Researcher: The target is small, acid-soluble spore protein H from Bacillales.

Target sequence: MNTQRAKEIAESPRMIHVTYNGMPIFIQHVDEEQDMARIYPLDNPEHEQEVPVRQLKEENKEHF

Starting minibinder: SAVRILKRFFRGMSEEEGIRVFKRFVQLAGLYPRAFKRELRERLPDLSEEEVEEVLEVLRSAYDYLAERYDEDGMIRQMEELFREIMAQ

Computed backbone of the complex, before any changes:
Amino acid sequence: MNTQRAKEIAESPRMIHVTYNGMPIFIQHVDEEQDMARIYPLDNPEHEQEVPVRQLKEENKEHF
Amino acid sequence: SAVRILKRFFRGMSEEEGIRVFKRFVQLAGLYPRAFKRELRERLPDLSEEEVEEVLEVLRSAYDYLAERYDEDGMIRQMEELFREIMAQ
Repeated sequence: MNTQRAKEIAESPRMIHVTYNGMPIFIQHVDEEQDMARIYPLDNPEHEQEVPVRQLKEENKEHF
Repeated sequence: SAVRILKRFFRGMSEEEGIRVFKRFVQLAGLYPRAFKRELRERLPDLSEEEVEEVLEVLRSAYDYLAERYDEDGMIRQMEELFREIMAQ
């Protein structure tokens, strides 16, 4: 996804489903200057990492 | 109490921002309780485990109640009303 969309998702009043390499994650913070996001797995939130925003995938609700 | 903790969490936010954050918070508590507890502790690191669990249980119960009775759009609308009720106490 692009960085603007990632920031919209992080600020959305709705839980929008996002994956990183197929793993469901929470977007903690989006760095618009570097196009990086701080994320963590929803089921293992102690394992945060920073990844390029372009590697995040917005999933359709129908896939849940 | 869970109400007092929630009011402290949202202190300093505009009503509009508080409503957006609260809607995400209720959904997170209902769907992903471990992630909810991380977000709560990050913002209020002084809370005991018992206080964190108390807030989680209140929000999770609210989520379950709403999810049983409303579609997603209805739930989101009801969360706004719930936020206003909590902040008015």

Modeller: Every structure and binding outcome here is a prediction from a modelled interface, not a measurement.

Researcher: What happens with Q27→F in the binder's helix 2 and E39→R in helix 3?

Modeller: The pair is predicted to diminish binding greatly. Q27 hydrogen-bonds to the backbone of target P13 and M15, and E39 to target Q28 and Y40. Phenylalanine cannot make such bonds and arginine reverses a charge, but the variant has no reliable pose to show which matters more.

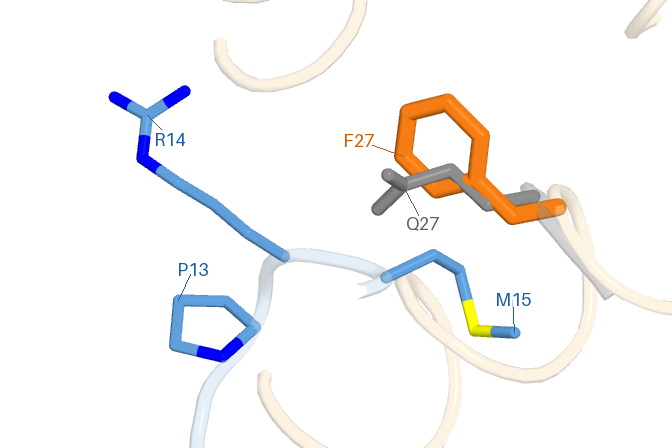
Q27→F beside target P13, R14 and M15, with the old side chain gray, the new one orange and target residues blue. In every panel, a dashed line is a polar contact in that particular model; only those that persist from model to model count as bonds in the text.

Researcher: How about A35→V with R38→P, both in helix 3?

Modeller: These are also predicted to diminish binding severely. A35 rests on target Y40, while R38 reaches target Y40, P45 and E48. The variant cannot be placed with confidence. Proline removes the charge and may distort the helix, though valine could contribute too.

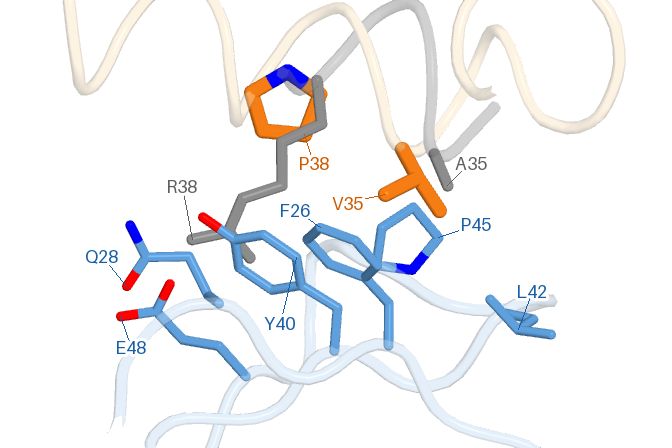
A35→V and R38→P near target Y40, P45 and E48.

Researcher: And L28→G in helix 2?

Modeller: Predicted binding diminishes sharply, with no dependable pose. L28 lies against target M15 and F26, so glycine probably leaves that hydrophobic patch uncovered and may loosen the helix.

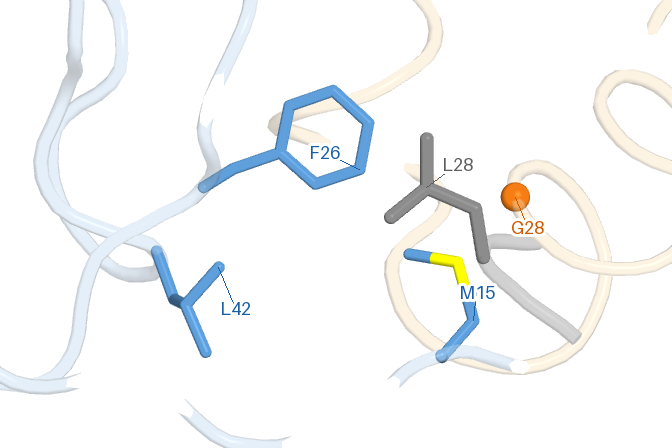
L28→G near target M15, F26 and L42.

Researcher: What does R38→K do?

Modeller: It is predicted to boost binding, and this variant becomes the baseline. Lysine keeps arginine's packing on target Y40 and P45, its hydrogen bond to the P45 backbone and its salt bridge with E48. It also packs against E48, suggesting a closer fit, although binder R24 loses a bond to the target I9 backbone.

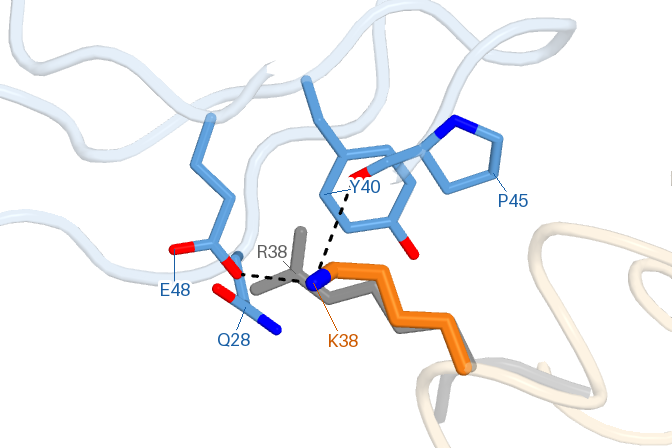
R38→K among target Q28, Y40, P45 and E48.

Researcher: What about K23→A in helix 2 with E72→Y in helix 5?

Modeller: Together they are predicted to boost binding, and both carry forward. A23 still touches target P13. Y72 trades a salt bridge with target R14 for packing on R14 and F64 and a hydrogen bond to the M15 backbone. Binder R20 also gains a bond to the target E11 backbone. Neither mutation can be credited alone.

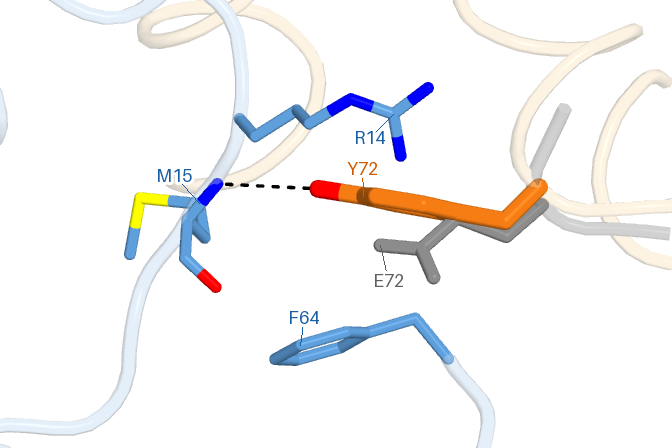
E72→Y beside target R14, M15 and F64.

Researcher: Suppose that position changes again, with Y72→K?

Modeller: That is predicted to diminish binding greatly. The tyrosine's packing and backbone bond disappear, and lysine only grazes target R14, whose positive charge probably repels it.

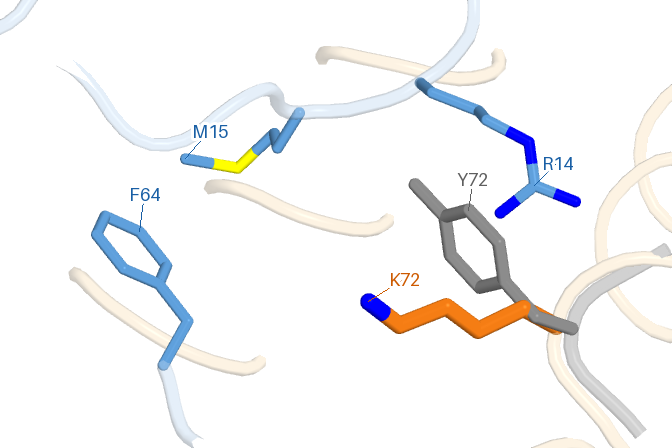
Y72→K beside target R14, M15 and F64.

Researcher: And its neighbour, D73→Q?

Modeller: Modelled binding diminishes steeply. D73 forms a salt bridge with target R14, whereas neutral glutamine makes no lasting contact, and binder I76 loses its packing on R14 too. The negative charge seems to hold that arginine against helix 5.

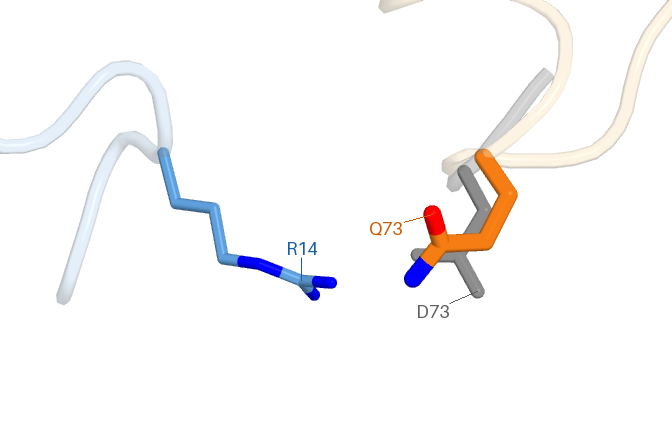
D73→Q beside target R14.

Researcher: How does R24→K in helix 2 fare?

Modeller: It is predicted to boost binding and joins the baseline. Arginine bonds to the backbone of target A10, E11 and S12 and packs along E11 to P13. Lysine bonds to the backbone of I9, A10 and S12 and packs on M15 and F26 instead. Its charged tip plausibly suits the carbonyls where the target helix ends, while its carbon chain covers the hydrophobic patch.

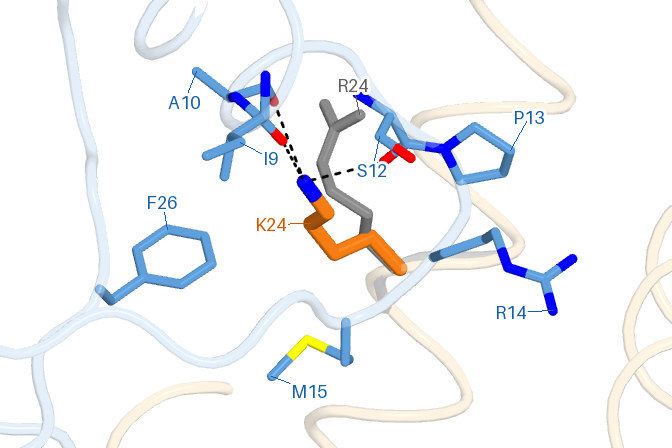
R24→K among target I9, A10, S12, M15 and F26.

Researcher: What comes of A35→M with Y72→D?

Modeller: The combination is predicted to diminish binding severely. Methionine extends position 35's packing from target Y40 to F26 and P45, but aspartate hardly reaches target R14 and lacks tyrosine's bond to M15. Binder Q27 and K38 also lose bonds to the backbone of target M15 and P45, respectively. Either mutation could be responsible.

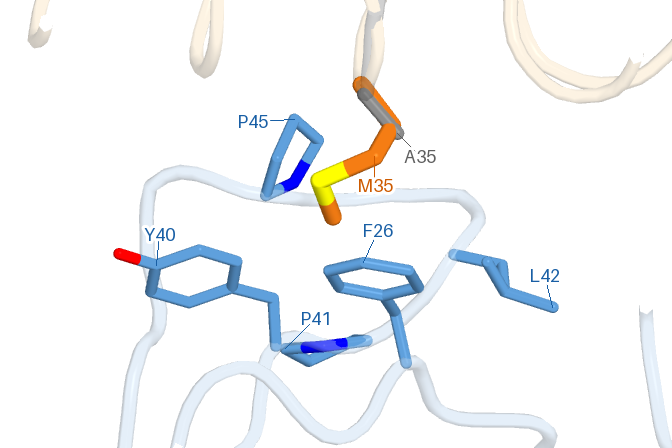
A35→M near target F26, Y40 and P45.

Researcher: What does Q27→F do by itself?

Modeller: Alone, it is predicted to diminish binding greatly. The ring lies against target M15 and F64, but glutamine's bonds to the P13 and M15 backbone are gone. Hydrophobic contact apparently cannot compensate for leaving those polar groups without a partner.

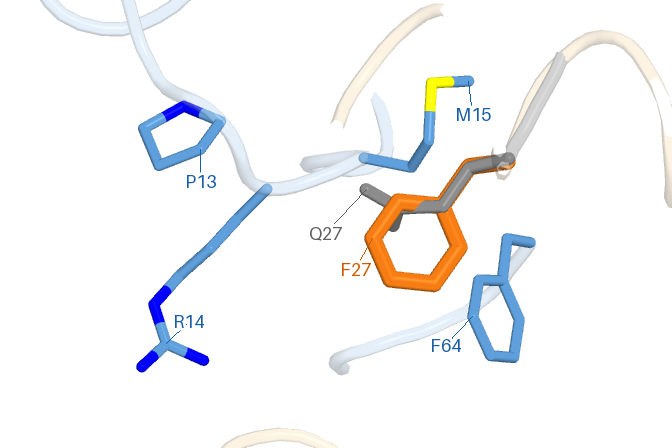
Q27→F near target P13, M15 and F64.

Researcher: And L28→R?

Modeller: Predicted binding diminishes sharply. Arginine still touches target M15 and F26, but binder E39 loses its packing on F26 and its bond to target Q28. A long, charged side chain probably fits this hydrophobic spot poorly and disturbs its neighbours.

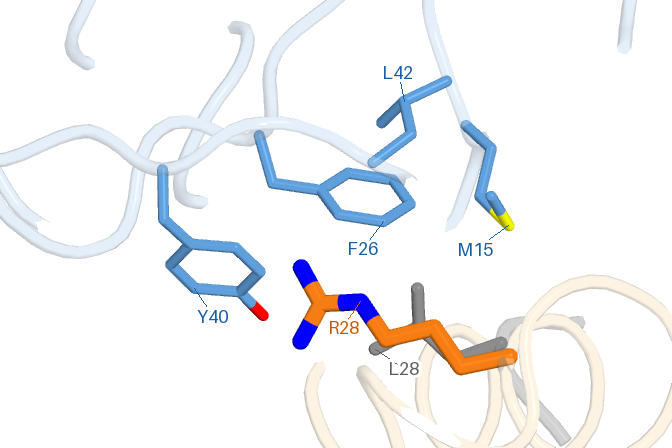
L28→R among target M15, F26, Y40 and L42.

Researcher: How about K24→N with E42→Q in helix 3?

Modeller: They are predicted to diminish binding. Shorter, neutral asparagine keeps only the bond to the target S12 backbone. Q42 retains a bond to target Q28 and adds one to E48, whose charge sat close to the old glutamate's. The contacts point to position 24 as the cost, though this variant does not isolate it.

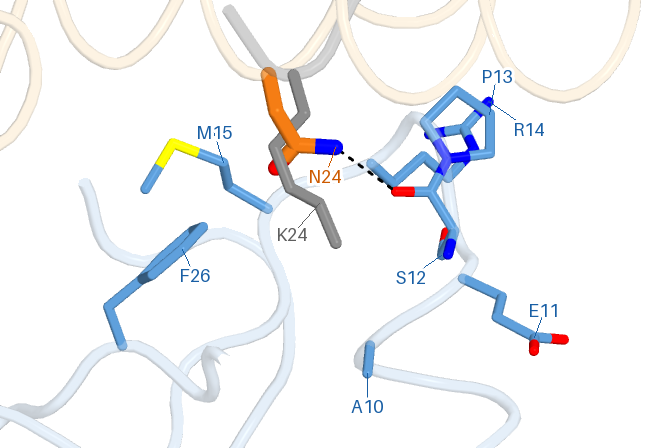
K24→N near target A10, S12, M15 and F26.

Researcher: What about Y72→E and I76→L, both in helix 5?

Modeller: Predicted binding is essentially unchanged, so the baseline stays. Glutamate packs on target R14 and forms a salt bridge with it, while leucine settles against P13 and R14, which isoleucine only brushes. These gains may offset the lost bonds from binder Y72 and Q27 to the target M15 backbone.

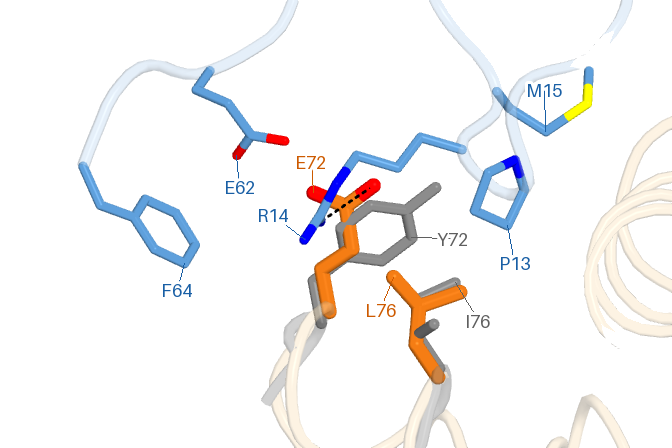
Y72→E and I76→L near target P13, R14 and M15.

Researcher: And R20→K in helix 2?

Modeller: It leaves modelled binding about level and is not kept. Lysine still rests on target P13 but drops the bond to the E11 backbone, which suggests that bond contributes little.

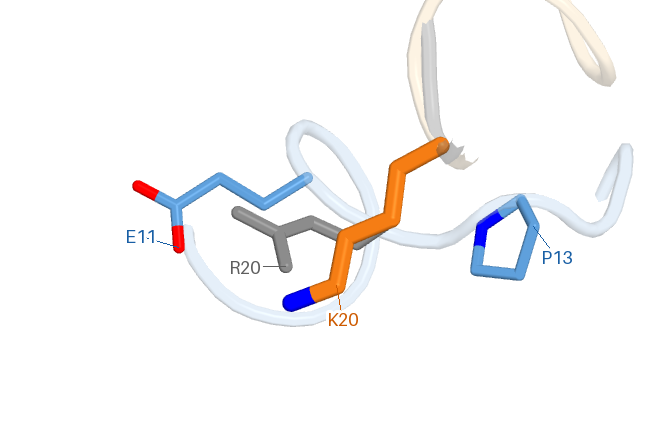
R20→K beside target E11 and P13.

Researcher: What if Q27→F comes with Y32→I, in the loop after helix 2?

Modeller: This variant is predicted to diminish binding greatly, and no trustworthy pose emerges. In the baseline, Y32 lies against target M15 and L42. Replacing Q27 and its backbone bonds is already very costly alone, so isoleucine's effect remains unclear.

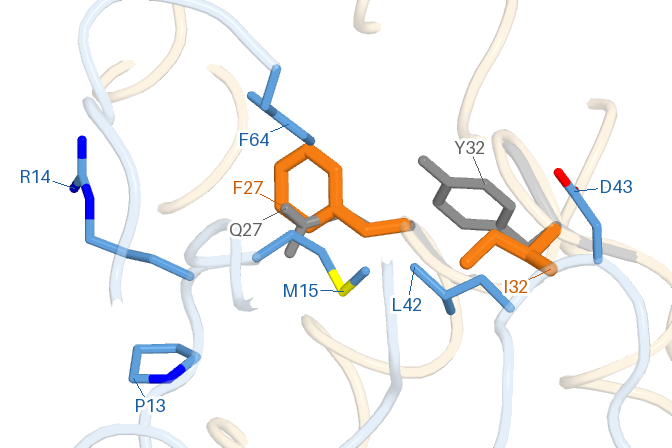
Q27→F and Y32→I, overlaid on the baseline's pose, near target P13, M15 and L42.

Researcher: How does L31→E in helix 2 fare with E39→D?

Modeller: Binding is predicted to diminish. Position 31 goes from no lasting contact to skimming target F64. Aspartate at 39 keeps target Y40 but loses Q28 and F26, and binder K38 loses its bond to the target P45 backbone. Aspartate may simply be too short, although the two effects are not separated.

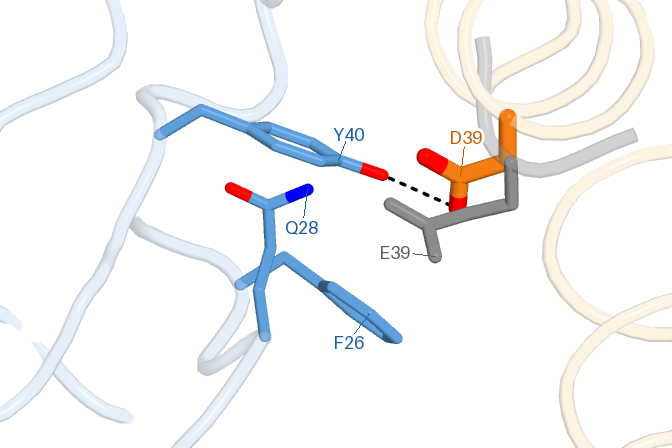
E39→D beside target F26, Q28 and Y40.

Researcher: And Q27→W with E42→H?

Modeller: These are predicted to diminish binding. Tryptophan packs on target M15 and keeps a bond to the P13 backbone, presumably through its ring NH, but loses the one to M15. Histidine scarcely meets target Q28, to which E42 hydrogen-bonds. Both losses may count.

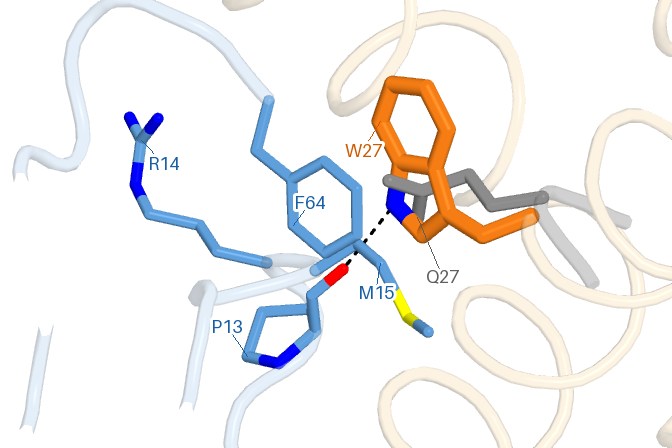
Q27→W near target P13, M15 and F64.

Researcher: What does R34→K in helix 3 do?

Modeller: Little change in binding is predicted, and the baseline stands. Lysine stays against target P45 without arginine's bond to the D43 backbone, so that bond looks dispensable.

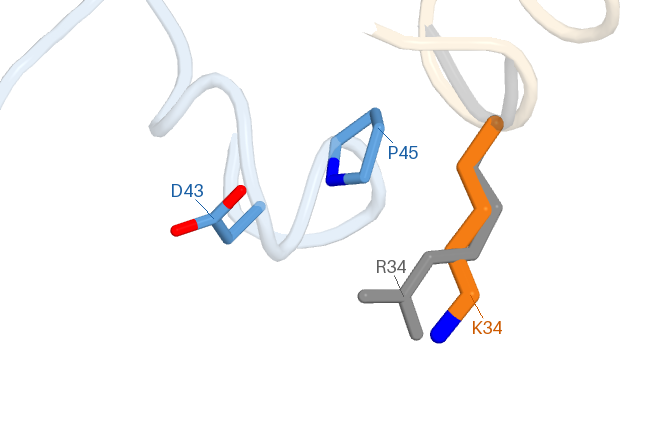
R34→K beside target D43 and P45.

Researcher: And K24→E?

Modeller: The charge reversal is predicted to diminish binding. Glutamate keeps only the packing on target F26, and binder R20 shifts its backbone bond from target E11 to A10. A carboxylate cannot donate hydrogen bonds to the carbonyls that lysine reaches, which likely explains the loss.

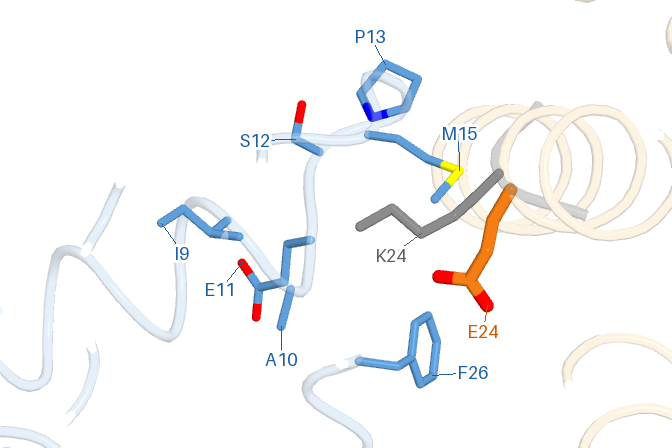
K24→E near target I9, A10, S12 and F26.

Researcher: Which design is best overall?

Modeller: The one carrying K23→A, R24→K, R38→K and E72→Y. Together these are predicted to boost binding greatly over the start, with a confidently modelled interface.

Final sequence: SAVRILKRFFRGMSEEEGIRVFAKFVQLAGLYPRAFKKELRERLPDLSEEEVEEVLEVLRSAYDYLAERYDYDGMIRQMEELFREIMAQ

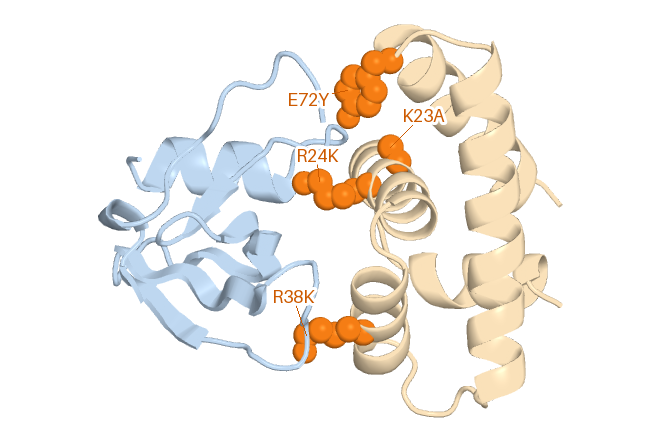
The final complex, with the target pale blue, the binder pale orange and side chains that differ from the start as orange spheres.

Researcher: So what does this target want from a binder?

Modeller: On helix 2, the predictions favor hydrogen bonds to the target backbone between I9 and M15, supplied by lysine at 24 and glutamine at 27, with leucine at 28 covering target M15 and F26. On helix 3, they favor lysine at 38 against target Y40, P45 and E48, and probably glutamate at 39 to span target Q28 and Y40. On helix 5, target R14 is best met by aspartate at 73 and tyrosine at 72, although glutamate at 72 does about as well alongside leucine at 76. Binder positions 20 and 34 accept either arginine or lysine.

The predictions argue against phenylalanine at 27, glycine or arginine at 28, a negative charge at 24, lysine at 72 and losing the charge at 73. Proline at 38 also looks risky, though that evidence comes from a paired mutation.